User: The target is a DUF1127 domain-containing protein from Rhodobacterales: MSYAQTYSGTAATGTFARLKSSISEKLARRKVYRTTLNELSALSDRELRDLGLARSSLRGIAWQAAYDN

The starting binder is a nanobody: ELQLVESGGGLVQAGGSLTVSCAASGRTDNIINEGWSRQAPGKERELVAVIAKSGLTAYADTVKGRFTISRDNAKNTLYLQMNSLKPEDTAMYYCAAKVRGPGIVSYWGQGTQVTVSG

Co-folded model of the target and the binder:
């Protein structure tokens, strides 16, 4: 017998796999956002200025990196 | 302990291209980001490119469109491809990595000289 409510039989396998993949993708994008923001936040104000960036814009930059809007 | 060694610098004519490399050894899991800075004689060191673990890159306006930072994780090597070089790009180029501990600590290589003539 395949998995219970989350996976059972051939017809349900595709639906469960799509749900797991969707959740997995959302978690991965959130991790990219947090990681990118943390990495950029480690730059000093001087270093951000050298790159033409404001510290106030780092959240937007990290969001774009994670979600590619 | 993290060690960074740059190579690939040299003399190149204006309009030319050059790639500099930074080999990392002893790298720790706490590296936050890596980048390239440069210092011309009599000037302050400036950050020109950074690459995050996520792969996101950012560049100084003065090099944007001409320089490309990349990393080969298999070789633990950071690269800076410099195209359309200008005399004002002449500088000592330093590889740097930021590491998170009790605070943020920067590790630097010895530098590699890039000289753009003509």
């Amino acid at each position: 017998m395949s998995y219970a409510q989350t996976y059972s039989g051939t017809a349900a396998t595709g639906t469960f796999a799509r749900l797991k993949s969707s959740i997995s993708e959302k978690l991965a994008r959130r991790k990219v956002y947090r990681t990118t923001l943390n990495e950029l936040s480690a730059l000093s104000d001087r270093e951000l200025r050298d790159l033409g960036l404001a510290r106030s814009s780092l959240r937007g930059i990290a969001w774009q990196a994670a979600y590619d809007n | 302990e993290l060690q960074l060694v740059e190579s690939g610098g040299g003399l190149v004519q204006a309009g030319g291209s050059l790639t500099v490399s930074c080999a990392a050894s002893g790298r720790t899991d706490n590296i936050i980001n890596e980048g390239w800075s440069r210092q011309a004689p009599g000037k302050e060191r400036e950050l020109v490119a950074v690459i995050a673990k996520s792969g996101l890159t950012a560049y100084a306006d003065t090099v944007k469109g001409r320089f490309t930072i990349s990393r080969d994780n298999a070789k633990n090597t950071l690269y800076l491809q410099m195209n359309s070089l200008k005399p004002e790009d002449t500088a000592m180029y330093y590889c740097a990595a930021k590491v998170r501990g009790p605070g943020i600590v920067s590790y630097w290589g010895q530098g590699t000289q890039v000289t753009v003539s003509g």

How does it sit?

Model: All structures and binding effects here are computed predictions, not laboratory measurements. Numbering is sequential along each chain, without an antibody scheme.

The nanobody meets a mostly helical site. Its CDR1 and CDR2 loops converge on target E39, while CDR3 reaches target A42, L43 and E47. In the framework, E44 and R45 engage target R46, and L47 lies against target E47, D50 and L51.

User: What does the binder substitution K53G do in the first round?

Model: K53, in CDR2, rests against target E39 and hydrogen-bonds to it through the backbone. Predicted binding is stronger with glycine, making this the running best. Only the backbone bond remains, suggesting that the long side chain is more burden than help.

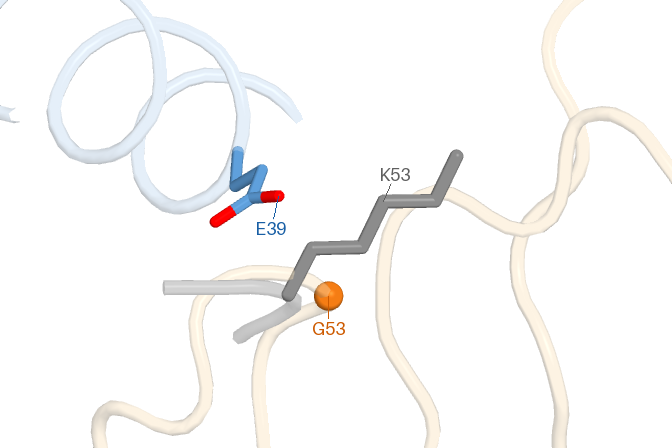
K53G beside target E39, with the old side chain gray, the new one orange and the target blue. These views use one predicted model apiece and draw its polar contacts as dashes; the discussion ignores those that don't recur across predictions.

User: And A52K, next door?

Model: Binder A52 also touches target E39. Predicted binding becomes far weaker, so alanine stays. The variant has no reliable placement, probably because lysine is too large for this spot.

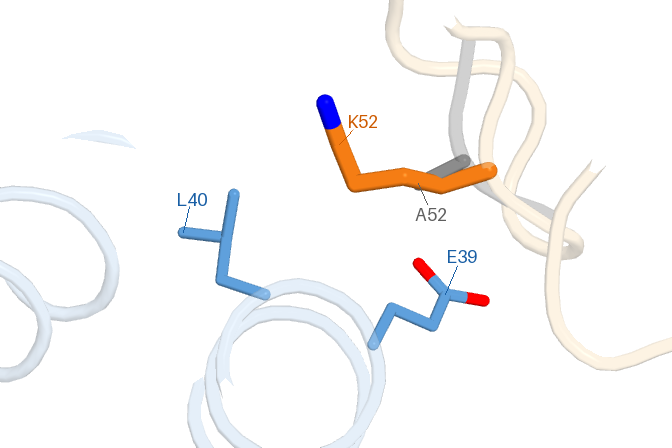
A52K with target E39 and L40.

User: What about I32L in CDR1?

Model: I32 contacts target E39 and A42. Leucine gives stronger predicted binding and joins the running best. It keeps both partners, and binder N33 now reaches target L43. Branching farther from the backbone may let the loop settle better.

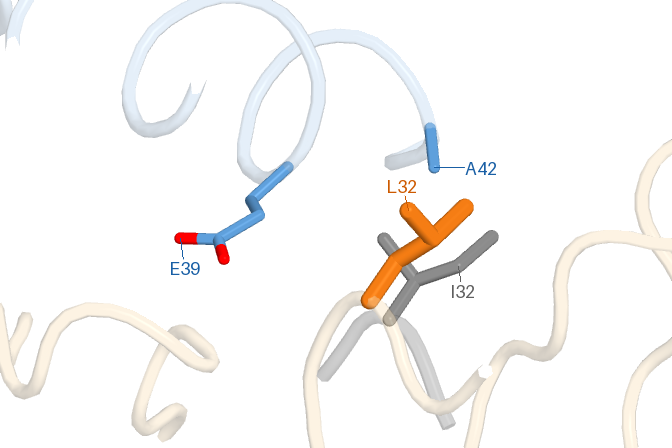
I32L with target E39 and A42.

User: How does S54D fare?

Model: S54, in CDR2, hydrogen-bonds to target T36 and E39. Predicted binding is weaker, so serine is kept. Aspartate loses those bonds and only grazes target V32, while binder N33 leaves target L43. Repulsion from the acidic target E39 is a likely cause.

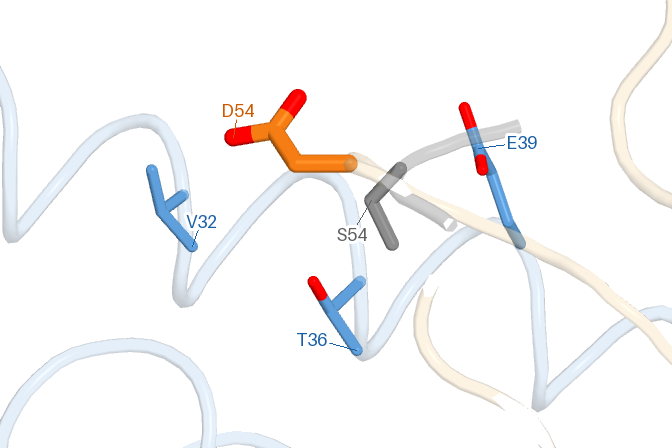
S54D with target V32, T36 and E39.

User: What happens with K98L in CDR3?

Model: K98 lies against target A42 and L43 and forms a salt bridge with target E47. Leucine makes predicted binding far weaker and is dropped. No dependable pose emerges, so this round cannot separate the loss of lysine from a poor fit of leucine.

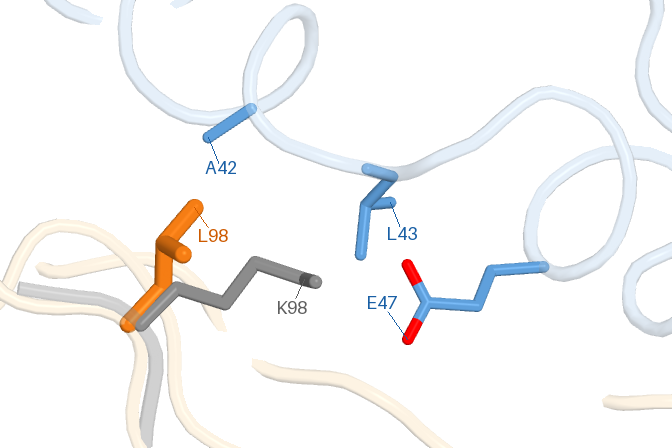
K98L overlaid on the earlier design's pose, with target A42, L43 and E47.

User: And T57P?

Model: T57, in CDR2, has no lasting contact with the target. Predicted binding is about the same, and threonine stays. Proline makes no steady contact either, though neighbouring L56 trades target L40 and I61 for A65, and binder N33 loses target L43.

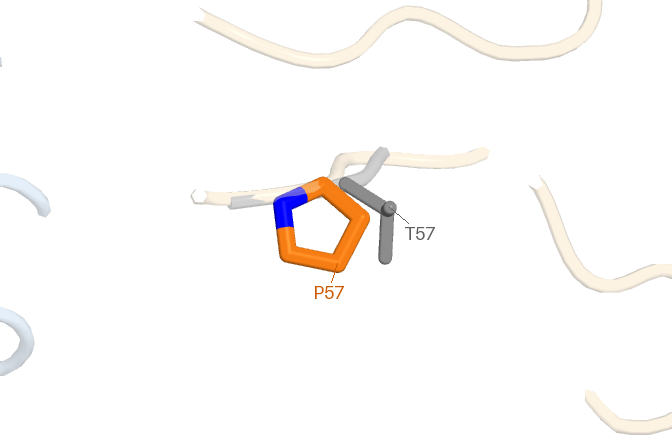
T57P, with no target residue near enough to draw.

User: What does A58L do?

Model: A58, in CDR2, only brushes target L51 and L53. Predicted binding is stronger, so the running best becomes I32L+K53G+A58L. Leucine nestles against target L40 and L51, plausibly covering a hydrophobic patch that alanine can hardly reach. Among other shifts, binder L56 trades target I61 for A65, and binder R100 gains a hydrogen bond to target N38.

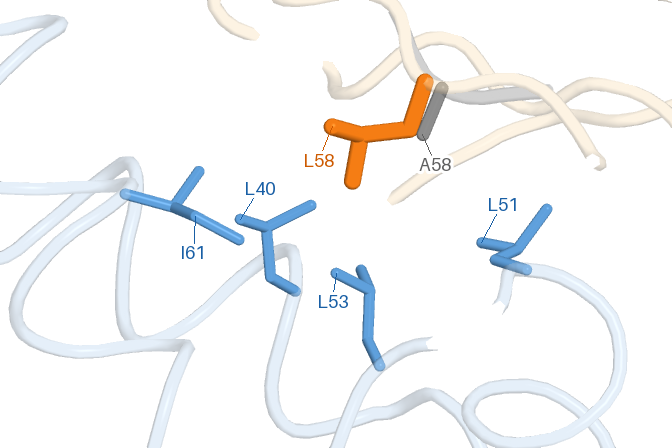
A58L with target L40, L51, L53 and I61.

User: How about N33V?

Model: N33, in CDR1, hydrogen-bonds to the backbone of target E39. Predicted binding hardly changes, so asparagine remains. Valine touches target L43, while binder V50 moves from that residue to target L51. Nonpolar contact may offset the lost bond.

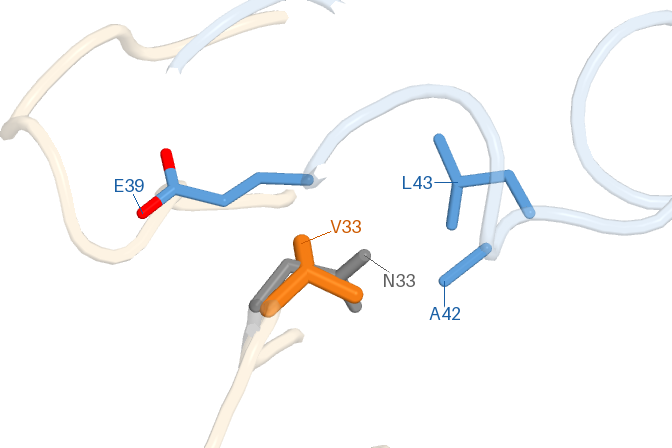
N33V with target E39, A42 and L43.

User: And R100Q?

Model: R100, in CDR3, makes that hydrogen bond to target N38. With glutamine, predicted binding holds level and the running best stands. Q100 finds no steady partner, suggesting that the bond contributes little.

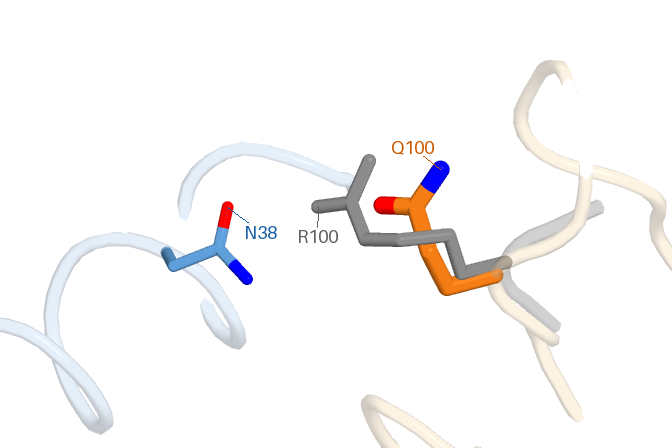
R100Q with target N38.

User: What comes of N33K?

Model: This again replaces the asparagine bonded to the backbone of target E39. Predicted binding is far weaker, and the substitution is discarded. Lysine lies against target L43, and binder S54 loses its bonds to target E39. Placing a charge against a hydrophobic residue may unsettle both loops.

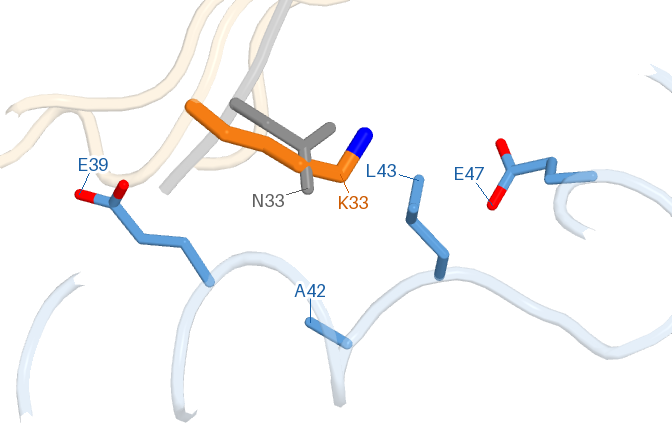
N33K with target E39, A42, L43 and E47.

User: What about R100K?

Model: Lysine keeps the charge of the arginine that bonds to target N38. Predicted binding is essentially unchanged, so arginine stays. K100 makes no lasting contact, which again suggests that the bond is dispensable.

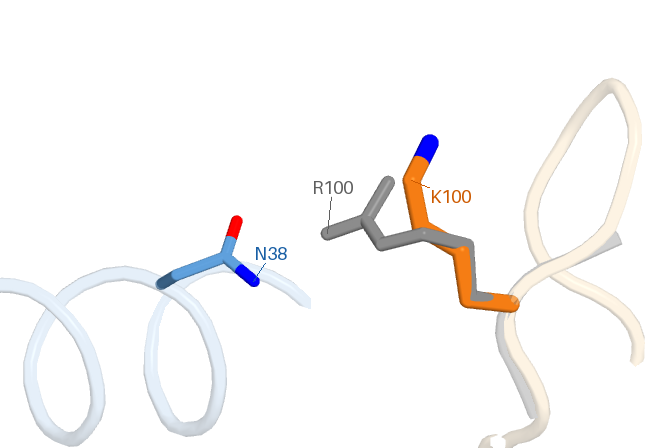
R100K with target N38.

User: And R100Y?

Model: Here an aromatic ring replaces the arginine reaching target N38. The round ends with similar predicted binding and the same running best. Tyrosine has no stable partner, so this position probably lies at the rim of the interface.

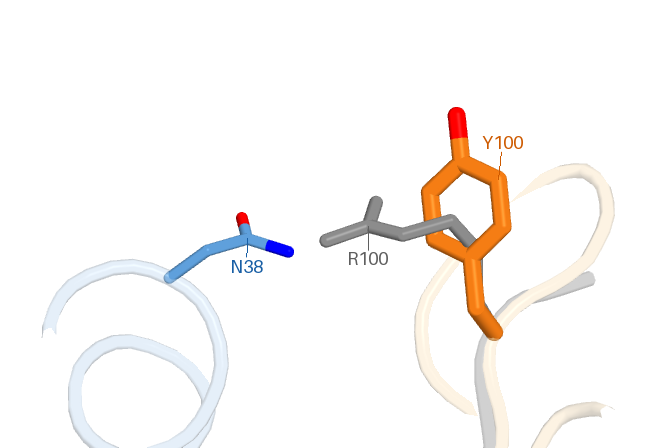
R100Y with target N38.

User: How does A52K fare on the current running best?

Model: Binder A52 still sits against target E39. Once more predicted binding is far weaker, and alanine is retained. The complex has no trustworthy pose, so the leucines added since apparently make no room for lysine.

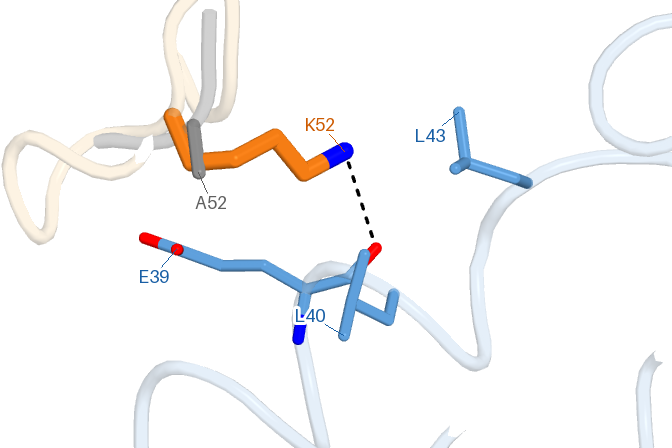
A52K with target E39, L40 and L43.

User: What does G53A do?

Model: Binder G53 holds target E39 through a backbone hydrogen bond. Alanine leaves predicted binding much as it is, and glycine stays. A53 touches target E39, while binder L56 loses target A65. A methyl group seems tolerable where lysine is less suitable.

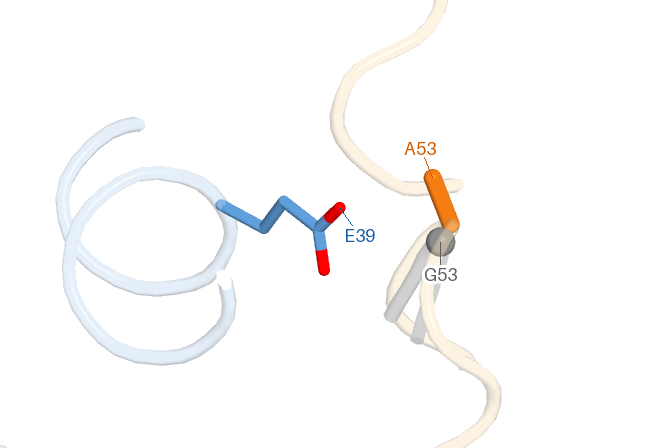
G53A with target E39.

User: And L56Q?

Model: L56, in CDR2, covers target T36, L40 and A65. Predicted binding is comparable, so leucine remains. Glutamine contacts target T36 and I61, binder A52 gains target L40, and binder L58 gains target L53 and I61. These neighbours may compensate for the missing leucine.

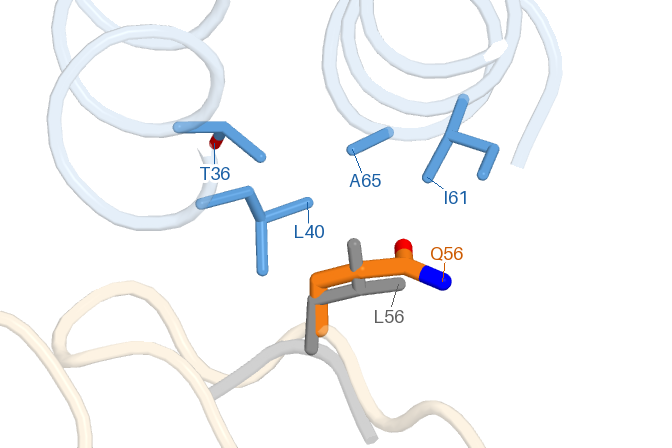
L56Q with target T36, L40, I61 and A65.

User: What happens with L32H?

Model: Binder L32 rests on target E39 and A42. Predicted binding comes out weaker, so leucine is kept. Histidine touches the same pair. Binder R100 loses its bond to target N38, but earlier rounds tolerate that loss, so the contacts leave this result unexplained.

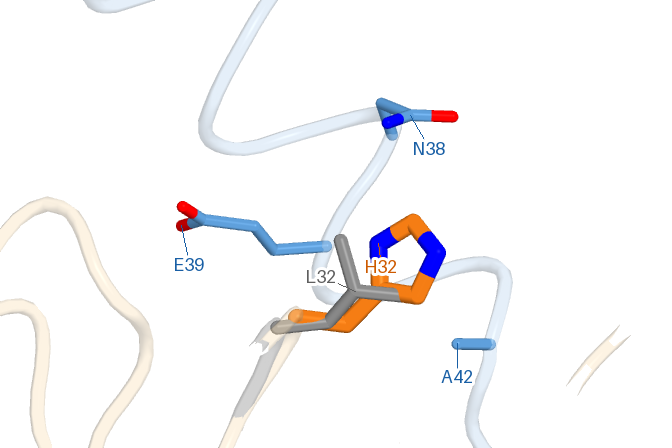
L32H with target N38, E39 and A42.

User: How about K98N?

Model: Binder K98 now touches target A42 and keeps its salt bridge to target E47. There is little change in predicted binding, and lysine stays. Asparagine only skims target A42, L43 and E47, while binder N33 gains target L43. The salt bridge thus looks optional, and the K98L result may reflect a hydrophobic side chain in a polar setting.

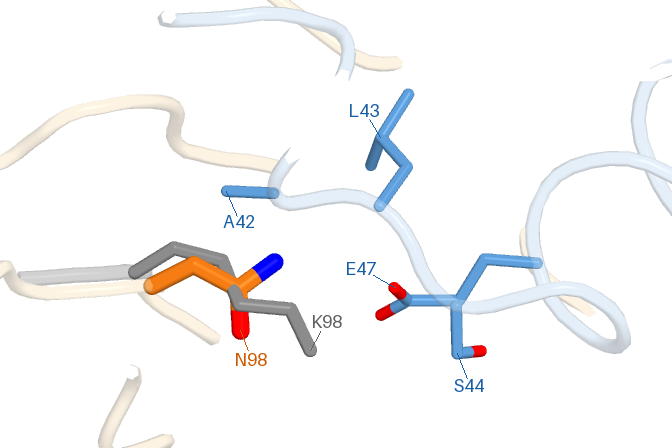
K98N with target A42, L43, S44 and E47.

User: And N33M?

Model: Binder N33 still bonds to the backbone of target E39. Predicted binding stays about level, so methionine is not adopted. It spreads over target E39, L40 and L43, but binder L32 loses target E39 and A42, and binder V50 loses target L43. Gains and losses plausibly cancel.

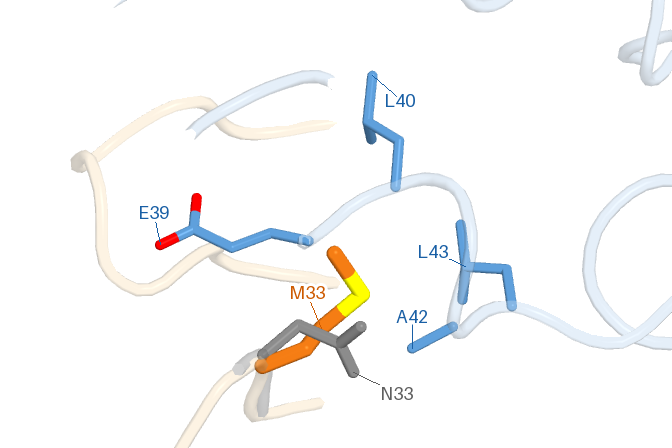
N33M with target E39, L40, A42 and L43.

User: What does L32K do?

Model: It replaces the leucine lying on target E39 and A42. Weaker predicted binding follows, and the running best stands. Lysine keeps target E39 but loses A42, although binder N33 gains target L43. Together with isoleucine and histidine, this suggests that leucine's particular nonpolar shape suits the site.

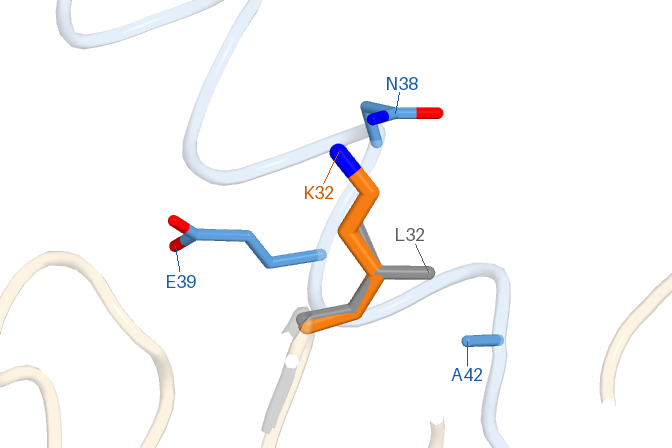
L32K with target N38, E39 and A42.

User: Which design is best overall?

Model: It is I32L+K53G+A58L, with far stronger predicted binding than the start and a confidently modelled interface: ELQLVESGGGLVQAGGSLTVSCAASGRTDNILNEGWSRQAPGKERELVAVIAGSGLTLYADTVKGRFTISRDNAKNTLYLQMNSLKPEDTAMYYCAAKVRGPGIVSYWGQGTQVTVSG

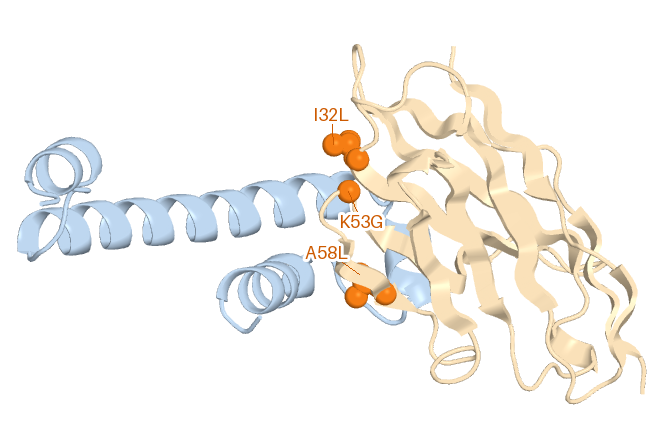
The whole final complex, with the target pale blue, the binder pale orange and the changed side chains as orange spheres.

User: What does this target want from a binder?

Model: The predictions favor small binder residues around target E39: alanine at 52, glycine or alanine at 53, and a hydrogen-bonding serine at 54. They favor leucine at 32, against target E39 and A42, and at 58, against target L40 and L51. Framework E44, R45 and L47 keep their contacts with the target stretch from R46 to L51, though no round tests them.

Other binder positions look more flexible. Position 33 accepts asparagine, valine or methionine, 56 accepts leucine or glutamine, 98 accepts the polar lysine or asparagine, and 100 tolerates everything tried. The predictions argue against lysine at 32, 33, 52 or 53, despite the nearby negative charge of target E39, and against histidine at 32, aspartate at 54 and leucine at 98.